# Mutations in a nanobody against an exonuclease domain-containing protein

The target is an exonuclease domain-containing protein from Diphyllobothriidae.

Target sequence: MAYALDCEMIAVYLPTSKKLKSIAARVSIVDSFGKVVIDEYCQPPYEVYSYNTEYSGITSDHLIGKMPYEELRSIVSALIEKKRIVGHDLKNDFRALGINHPGRLRFDTATDRTLRELAHLPLNKKPKLAKLLYLLTGENDH

Starting nanobody, numbered sequentially along the chain: QVQLQESGGGLVQAGGSLRLSCAASGSISSDVFWGWYRQAPGKQREFVAISKGDLLVAAGSVKGRFTISRDNAKNTVYLQMNSLEPEDTAVYYCNVRESAPTYWGQGTQVTVSA

All structures and binding effects described here are predicted by computation, not measured in a laboratory.

## Step 1: Tyr59 and Asn97

The nanobody receives tyrosine in place of Ala59, which grazes target Ala78, and asparagine in place of CDR3 Arg97, which lies against target Met67 and forms a salt bridge with Glu71. The pair is predicted to diminish binding sharply, leaving no reliable bound structure. Asparagine's lack of charge and reach may contribute. The starting design remains the parent, the best design so far.

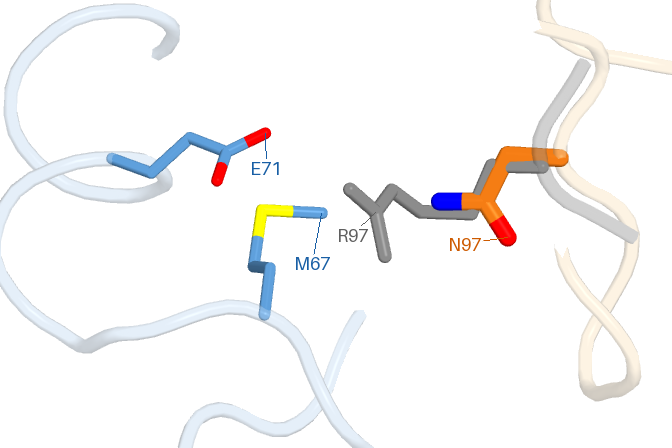
Asparagine in place of Arg97, overlaid on the parent's pose near target Met67 and Glu71, with the old side chain gray, the new one orange and target residues blue. Only one of the repeated predictions is pictured each time, with dashes for its possible hydrogen bonds; some don't hold up in repeat predictions, and the text doesn't count them.

## Step 2: Phe52 and Val59

In CDR2, phenylalanine in place of Lys52 accompanies valine in place of Ala59. The original residues only brush target Val37 and Ala78, respectively. Predicted binding falls steeply, and no dependable pose emerges. Such light contacts do not explain the loss.

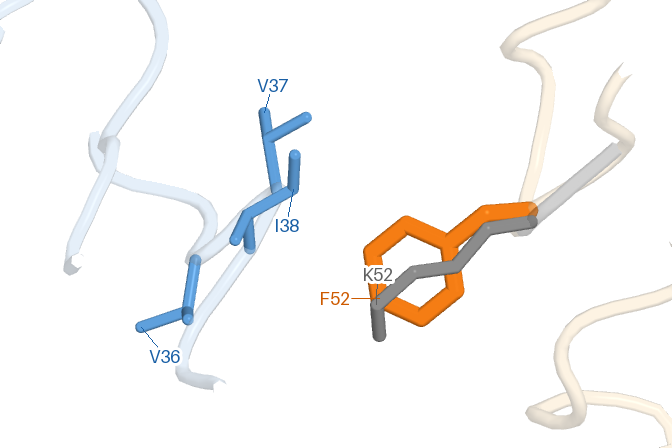
Phenylalanine in place of Lys52, overlaid on the parent's pose beside target Val36, Val37 and Ile38.

## Step 3: Leu58 and Ala99

This step puts leucine in place of Ala58, which skims target Ala78, and alanine in place of Ser99, which skims target Lys66. The mutations are predicted to diminish binding. Leu58 gains no contact from its extra bulk, and Ala99 has no lasting contact, but the cause is unclear.

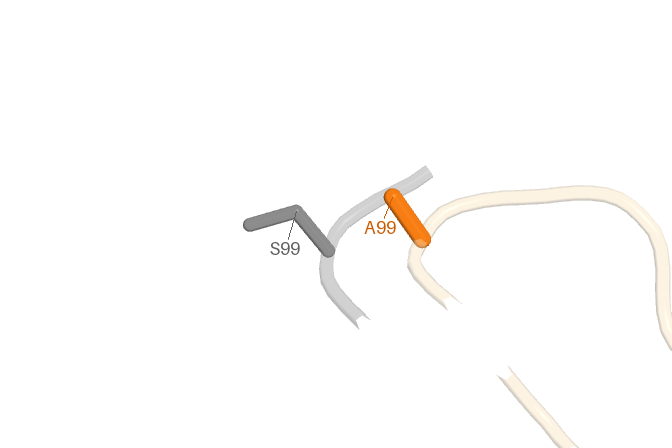
Alanine in place of Ser99, with no target residue near enough to show.

## Step 4: Thr53 and Ile55

CDR2 takes threonine in place of Gly53, which has no consistent target contact, and isoleucine in place of Leu55, which rests on target Val37. A large drop in binding is predicted, with no trustworthy pose. Two side chains that branch near the backbone may restrict the loop's shape.

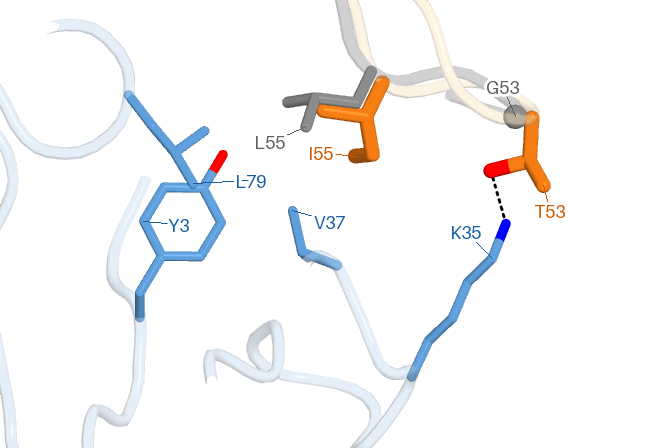
Isoleucine in place of Leu55 and threonine in place of Gly53, with target Tyr3, Lys35, Val37 and Leu79.

## Step 5: Asp50 and Trp55

Aspartate goes in place of Ile50, which lightly touches target Ile75, and tryptophan in place of Leu55, the partner of target Val37. Together they are predicted to diminish binding greatly, and the model cannot place the nanobody reliably. This nonpolar patch may accept neither a charge nor a large ring.

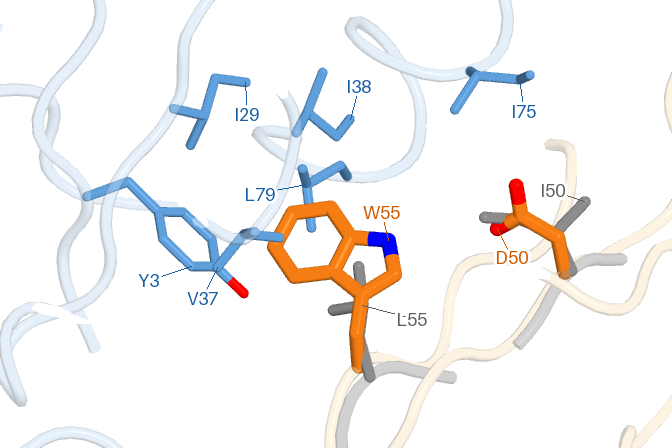
Tryptophan in place of Leu55 and aspartate in place of Ile50, overlaid on the parent's pose near target Val37, Ile38, Ile75 and Leu79.

## Step 6: Arg55 and Gly99

The mutations are arginine in place of Leu55, which contacts target Val37, and glycine in place of Ser99, at the edge of target Lys66. Computed binding is much weaker, with no credible pose. Burying a charge against valine is a plausible cost.

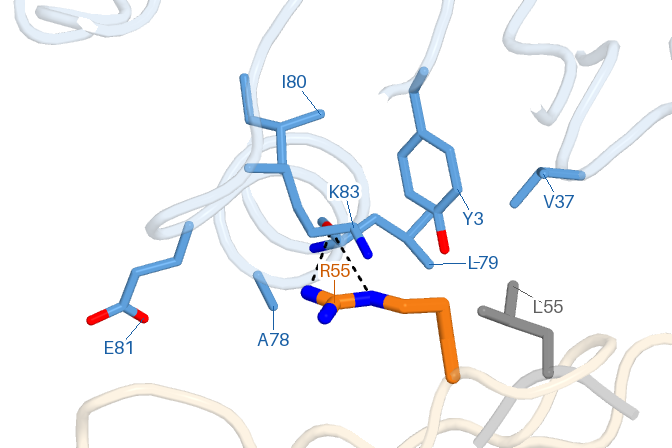
Arginine in place of Leu55, with target Tyr3, Val37, Leu79 and Glu81.

## Step 7: Asn97 and Lys99

Asparagine in place of Arg97, the partner of target Met67 and Glu71, now comes with lysine in place of Ser99, which grazes target Lys66. This combination is predicted to diminish binding severely and yields no settled pose. A positive charge two residues along apparently cannot stand in for the salt bridge.

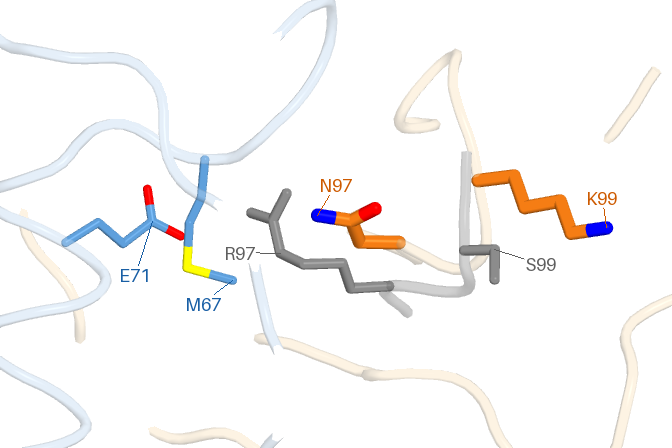
Asparagine in place of Arg97 and lysine in place of Ser99, with target Met67 and Glu71.

## Step 8: Gln55 and Asp57

Glutamine in place of Leu55 and aspartate in place of Val57 alter residues that rest on target Val37 and on Ala78 and Leu79, respectively. The predicted loss of binding is large, and the pose becomes uncertain. Polar groups probably shed water here without finding compensating partners.

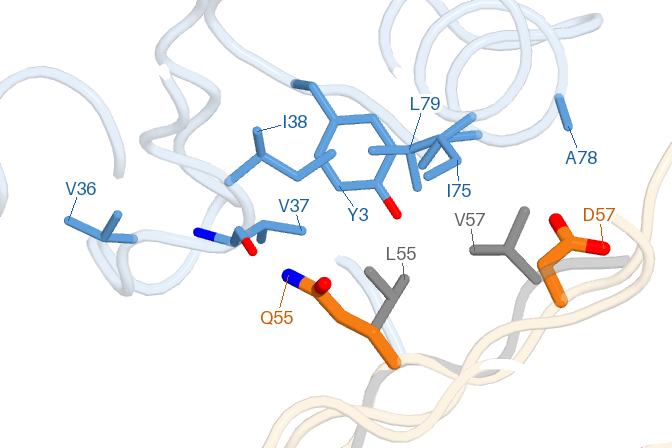
Glutamine in place of Leu55 and aspartate in place of Val57, overlaid on the parent's pose near target Val37, Ala78 and Leu79.

## Step 9: Ser33 and Trp54

This variant has serine in place of CDR1 Phe33, which leans on target Glu40, and tryptophan in place of Asp54, which just reaches target Lys35. It is expected to bind far more weakly and has no reliable pose. Serine offers little packing surface, while tryptophan removes a negative charge near the lysine; either could matter.

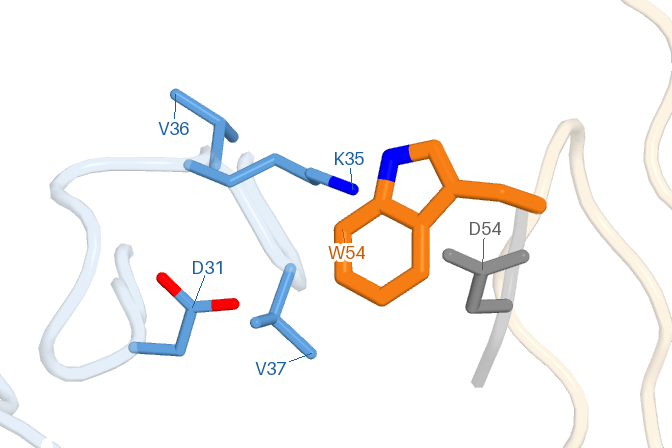
Tryptophan in place of Asp54, with target Asp31, Lys35, Val36 and Val37.

## Step 10: Tyr33 and Leu50

Next come tyrosine in place of Phe33, which sits against target Glu40, and leucine in place of Ile50, which brushes target Ile75. Though conservative, they are predicted to diminish binding heavily, with no convincing pose. The fit may be sensitive to an added hydroxyl or a shifted branch.

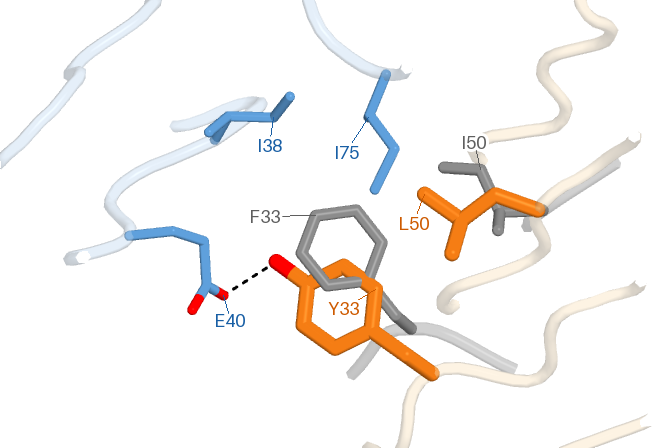
Tyrosine in place of Phe33 and leucine in place of Ile50, with target Ile38, Glu40 and Ile75.

## Step 11: Lys97 and Gly102

CDR3 takes lysine in place of Arg97, the partner of target Met67 and Glu71, and glycine in place of Thr102, which makes no regular target contact. The pair is predicted to boost binding and becomes the parent. Lys97 preserves both the packing and the salt bridge, and Gly102 stays clear of the target. The loop may settle more easily, but the contacts do not show which mutation helps.

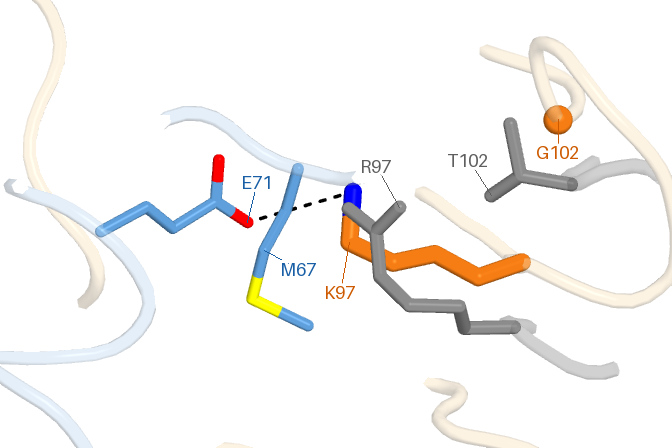
Lysine in place of Arg97 and glycine in place of Thr102, with target Met67 and Glu71.

## Step 12: Leu50 and Met97

The new parent receives leucine in place of Ile50, now firmly against target Ile75, and methionine in place of Lys97, which contacts target Met67 and pairs with Glu71. Modelled binding drops sharply, leaving no dependable pose. Methionine has lysine's approximate length without its charge, although Leu50 could also be responsible.

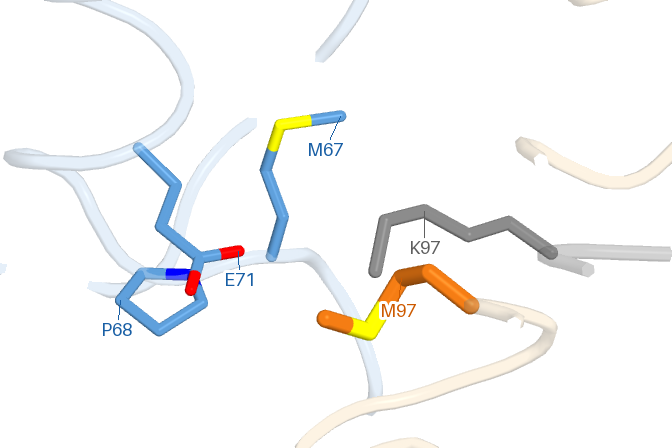
Methionine in place of Lys97, with target Met67, Pro68 and Glu71.

## Step 13: Ile55 and Gly59

Isoleucine in place of Leu55, which lies on target Val37, is paired with glycine in place of Ala59, which skims target Ala78. These mutations are predicted to diminish binding. Both contacts persist, leaving the decline unexplained. The retained pose hints that Ile55 alone does not account for step 4, though the parents differ.

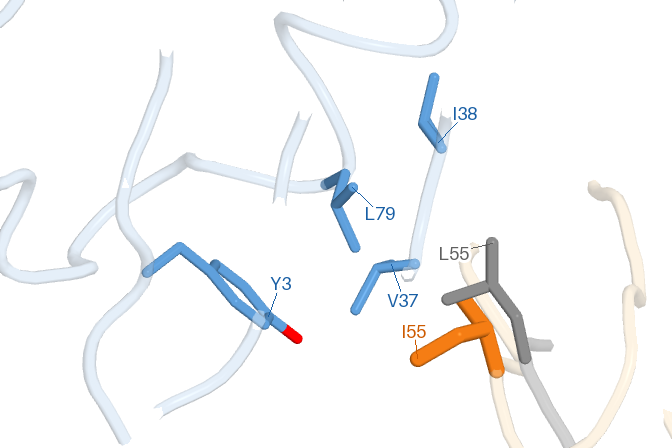
Isoleucine in place of Leu55, with target Tyr3, Val37, Ile38 and Leu79.

## Step 14: Gln33 and Arg50

This step introduces glutamine in place of Phe33, which in this parent touches target Glu40 and Met67, and arginine in place of Ile50, which rests on target Ile75. Binding is predicted to weaken greatly, and no pose is well supported. Both mutations bring polar groups to what seems a closely packed region.

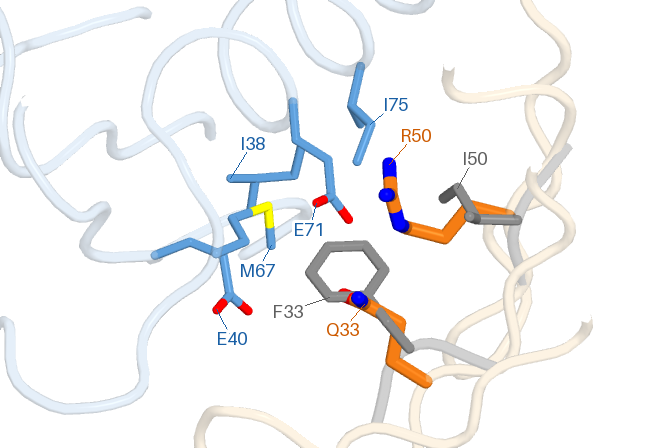
Glutamine in place of Phe33 and arginine in place of Ile50, overlaid on the parent's pose near target Glu40, Met67, Glu71 and Ile75.

## Step 15: His33 and Leu50

Histidine in place of Phe33, the neighbor of target Glu40 and Met67, joins leucine in place of Ile50, the neighbor of target Ile75. The result is a steep predicted loss of binding, without a reliable pose. Leu50 fares badly in every pairing, suggesting that isoleucine's shape matters, but histidine's polarity may contribute.

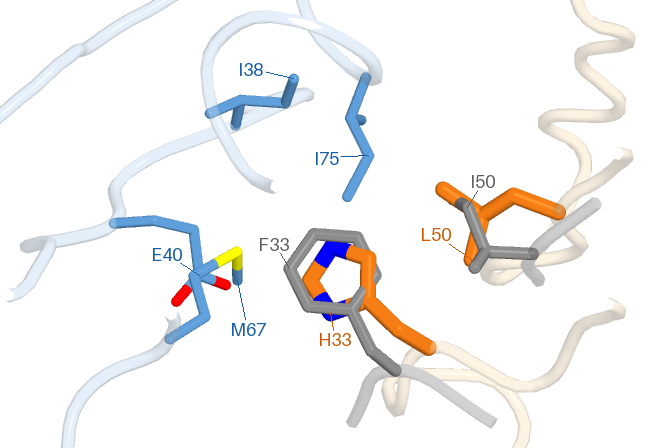
Histidine in place of Phe33 and leucine in place of Ile50, with target Ile38, Glu40, Met67 and Ile75.

## Step 16: Met33 and Met34

CDR1 takes methionine in place of Phe33, which contacts target Glu40 and Met67, and methionine in place of Trp34, which has no sustained target contact. The change is predicted to boost binding, and this variant becomes the parent. Met33 keeps the Glu40 contact but not the one with Met67, Met34 remains off the interface, and nanobody Leu55 gains packing against target Ile38. Flexible nonpolar side chains may let the neighboring loop seat better, though neither mutation can be credited alone.

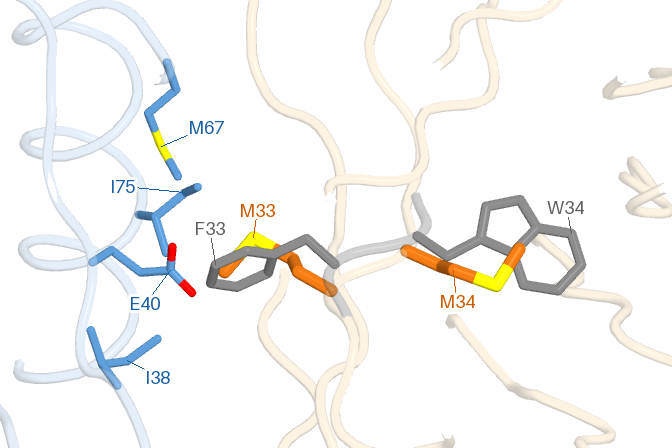
Methionines in place of Phe33 and Trp34, with target Ile38, Glu40, Met67 and Ile75.

## Step 17: Tyr58 and Tyr97

Tyrosine goes in place of both Ala58, which grazes target Ala78, and Lys97, the partner of target Met67 and Glu71. The two are predicted to diminish binding. Tyr58 still only brushes Ala78, while Tyr97 lies against target Lys66 and Met67 and hydrogen-bonds to Glu71. Framework Arg45 gains a salt bridge to that glutamate, but framework Tyr37 loses its hydrogen bond to it. The rearrangement apparently does not make up for the original interactions.

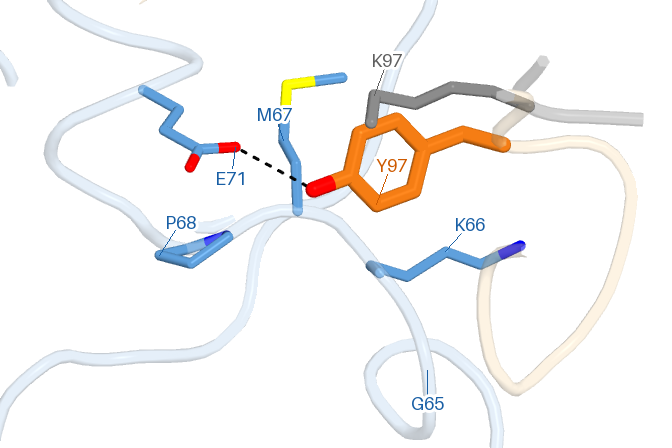
Tyrosine in place of Lys97, with target Lys66, Met67, Pro68 and Glu71.

## Step 18: Tyr97 and Asn102

Tyrosine in place of Lys97, which engages target Met67 and Glu71, is combined with asparagine in place of Gly102, which lacks a stable target contact. Predicted binding declines. Tyr97 touches Met67 and hydrogen-bonds to Glu71, and Asn102 grazes target Gly65. Nanobody Ala100 loses its packing on Gly65, and Tyr37 again loses its hydrogen bond to Glu71. The repetition suggests that tyrosine at 97 disturbs the arrangement around this glutamate.

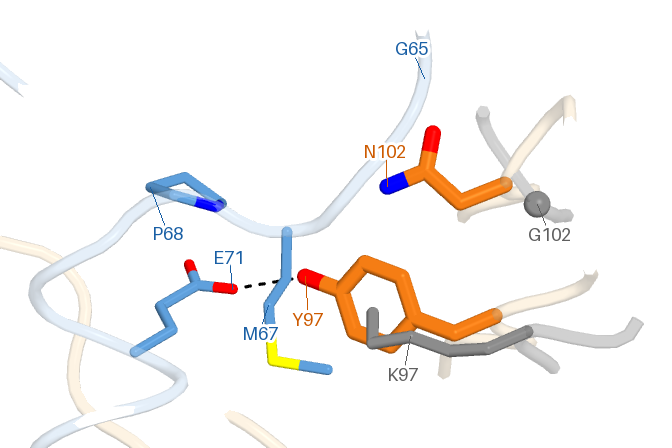
Tyrosine in place of Lys97 and asparagine in place of Gly102, with target Gly65, Met67, Pro68 and Glu71.

## The final design

The best design comes from step 16 and carries Met33, Met34, Lys97 and Gly102. It has a confidently modelled interface and is predicted to bind far better than the starting nanobody.

Final sequence: QVQLQESGGGLVQAGGSLRLSCAASGSISSDVMMGWYRQAPGKQREFVAISKGDLLVAAGSVKGRFTISRDNAKNTVYLQMNSLEPEDTAVYYCNVKESAPGYWGQGTQVTVSA

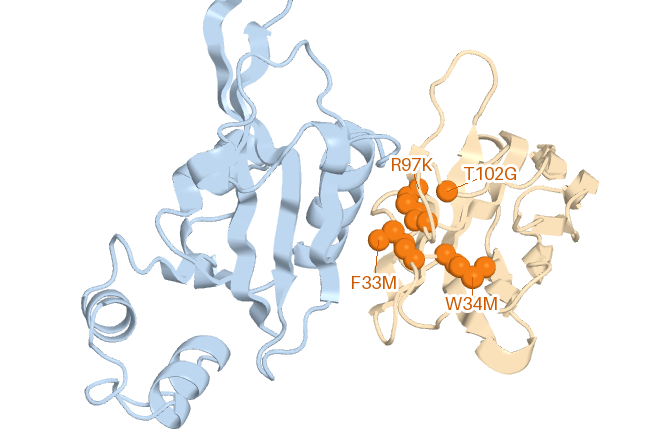
The final complex, with the target pale blue, the nanobody pale orange and the side chains that differ from the start as orange spheres.

## What the predictions favor

The predictions favor nonpolar side chains over the target's hydrophobic patch. Nanobody Phe47 covers target Ser74, Ile75 and Ala78, while Ile50 meets Ile75, Leu55 meets Ile38 and Leu79, and Val57 meets Ala78 and Leu79. Against target Glu40, position 33 does best as methionine, accompanied by Met34.

Target Glu71 is best served by a long, positively charged residue at 97, which also lies against Met67, together with a hydrogen bond from nanobody Tyr37. Lysine paired with Gly102 is the preferred version. Around the edges, nanobody Asp54 and Lys63 form salt bridges with target Lys35 and Glu81, Lys52 rests on target Ile38, and Ala100 and Pro101 lie against target Gly65.

Because every mutation comes in a pair, individual preferences remain inferences. The predictions argue against uncharged residues at 97, polar or charged residues at 33, 50, 55 and 57, and added bulk at 58 and 59. Even exchanging leucine and isoleucine at 50 or 55 is disfavored in every pairing tried.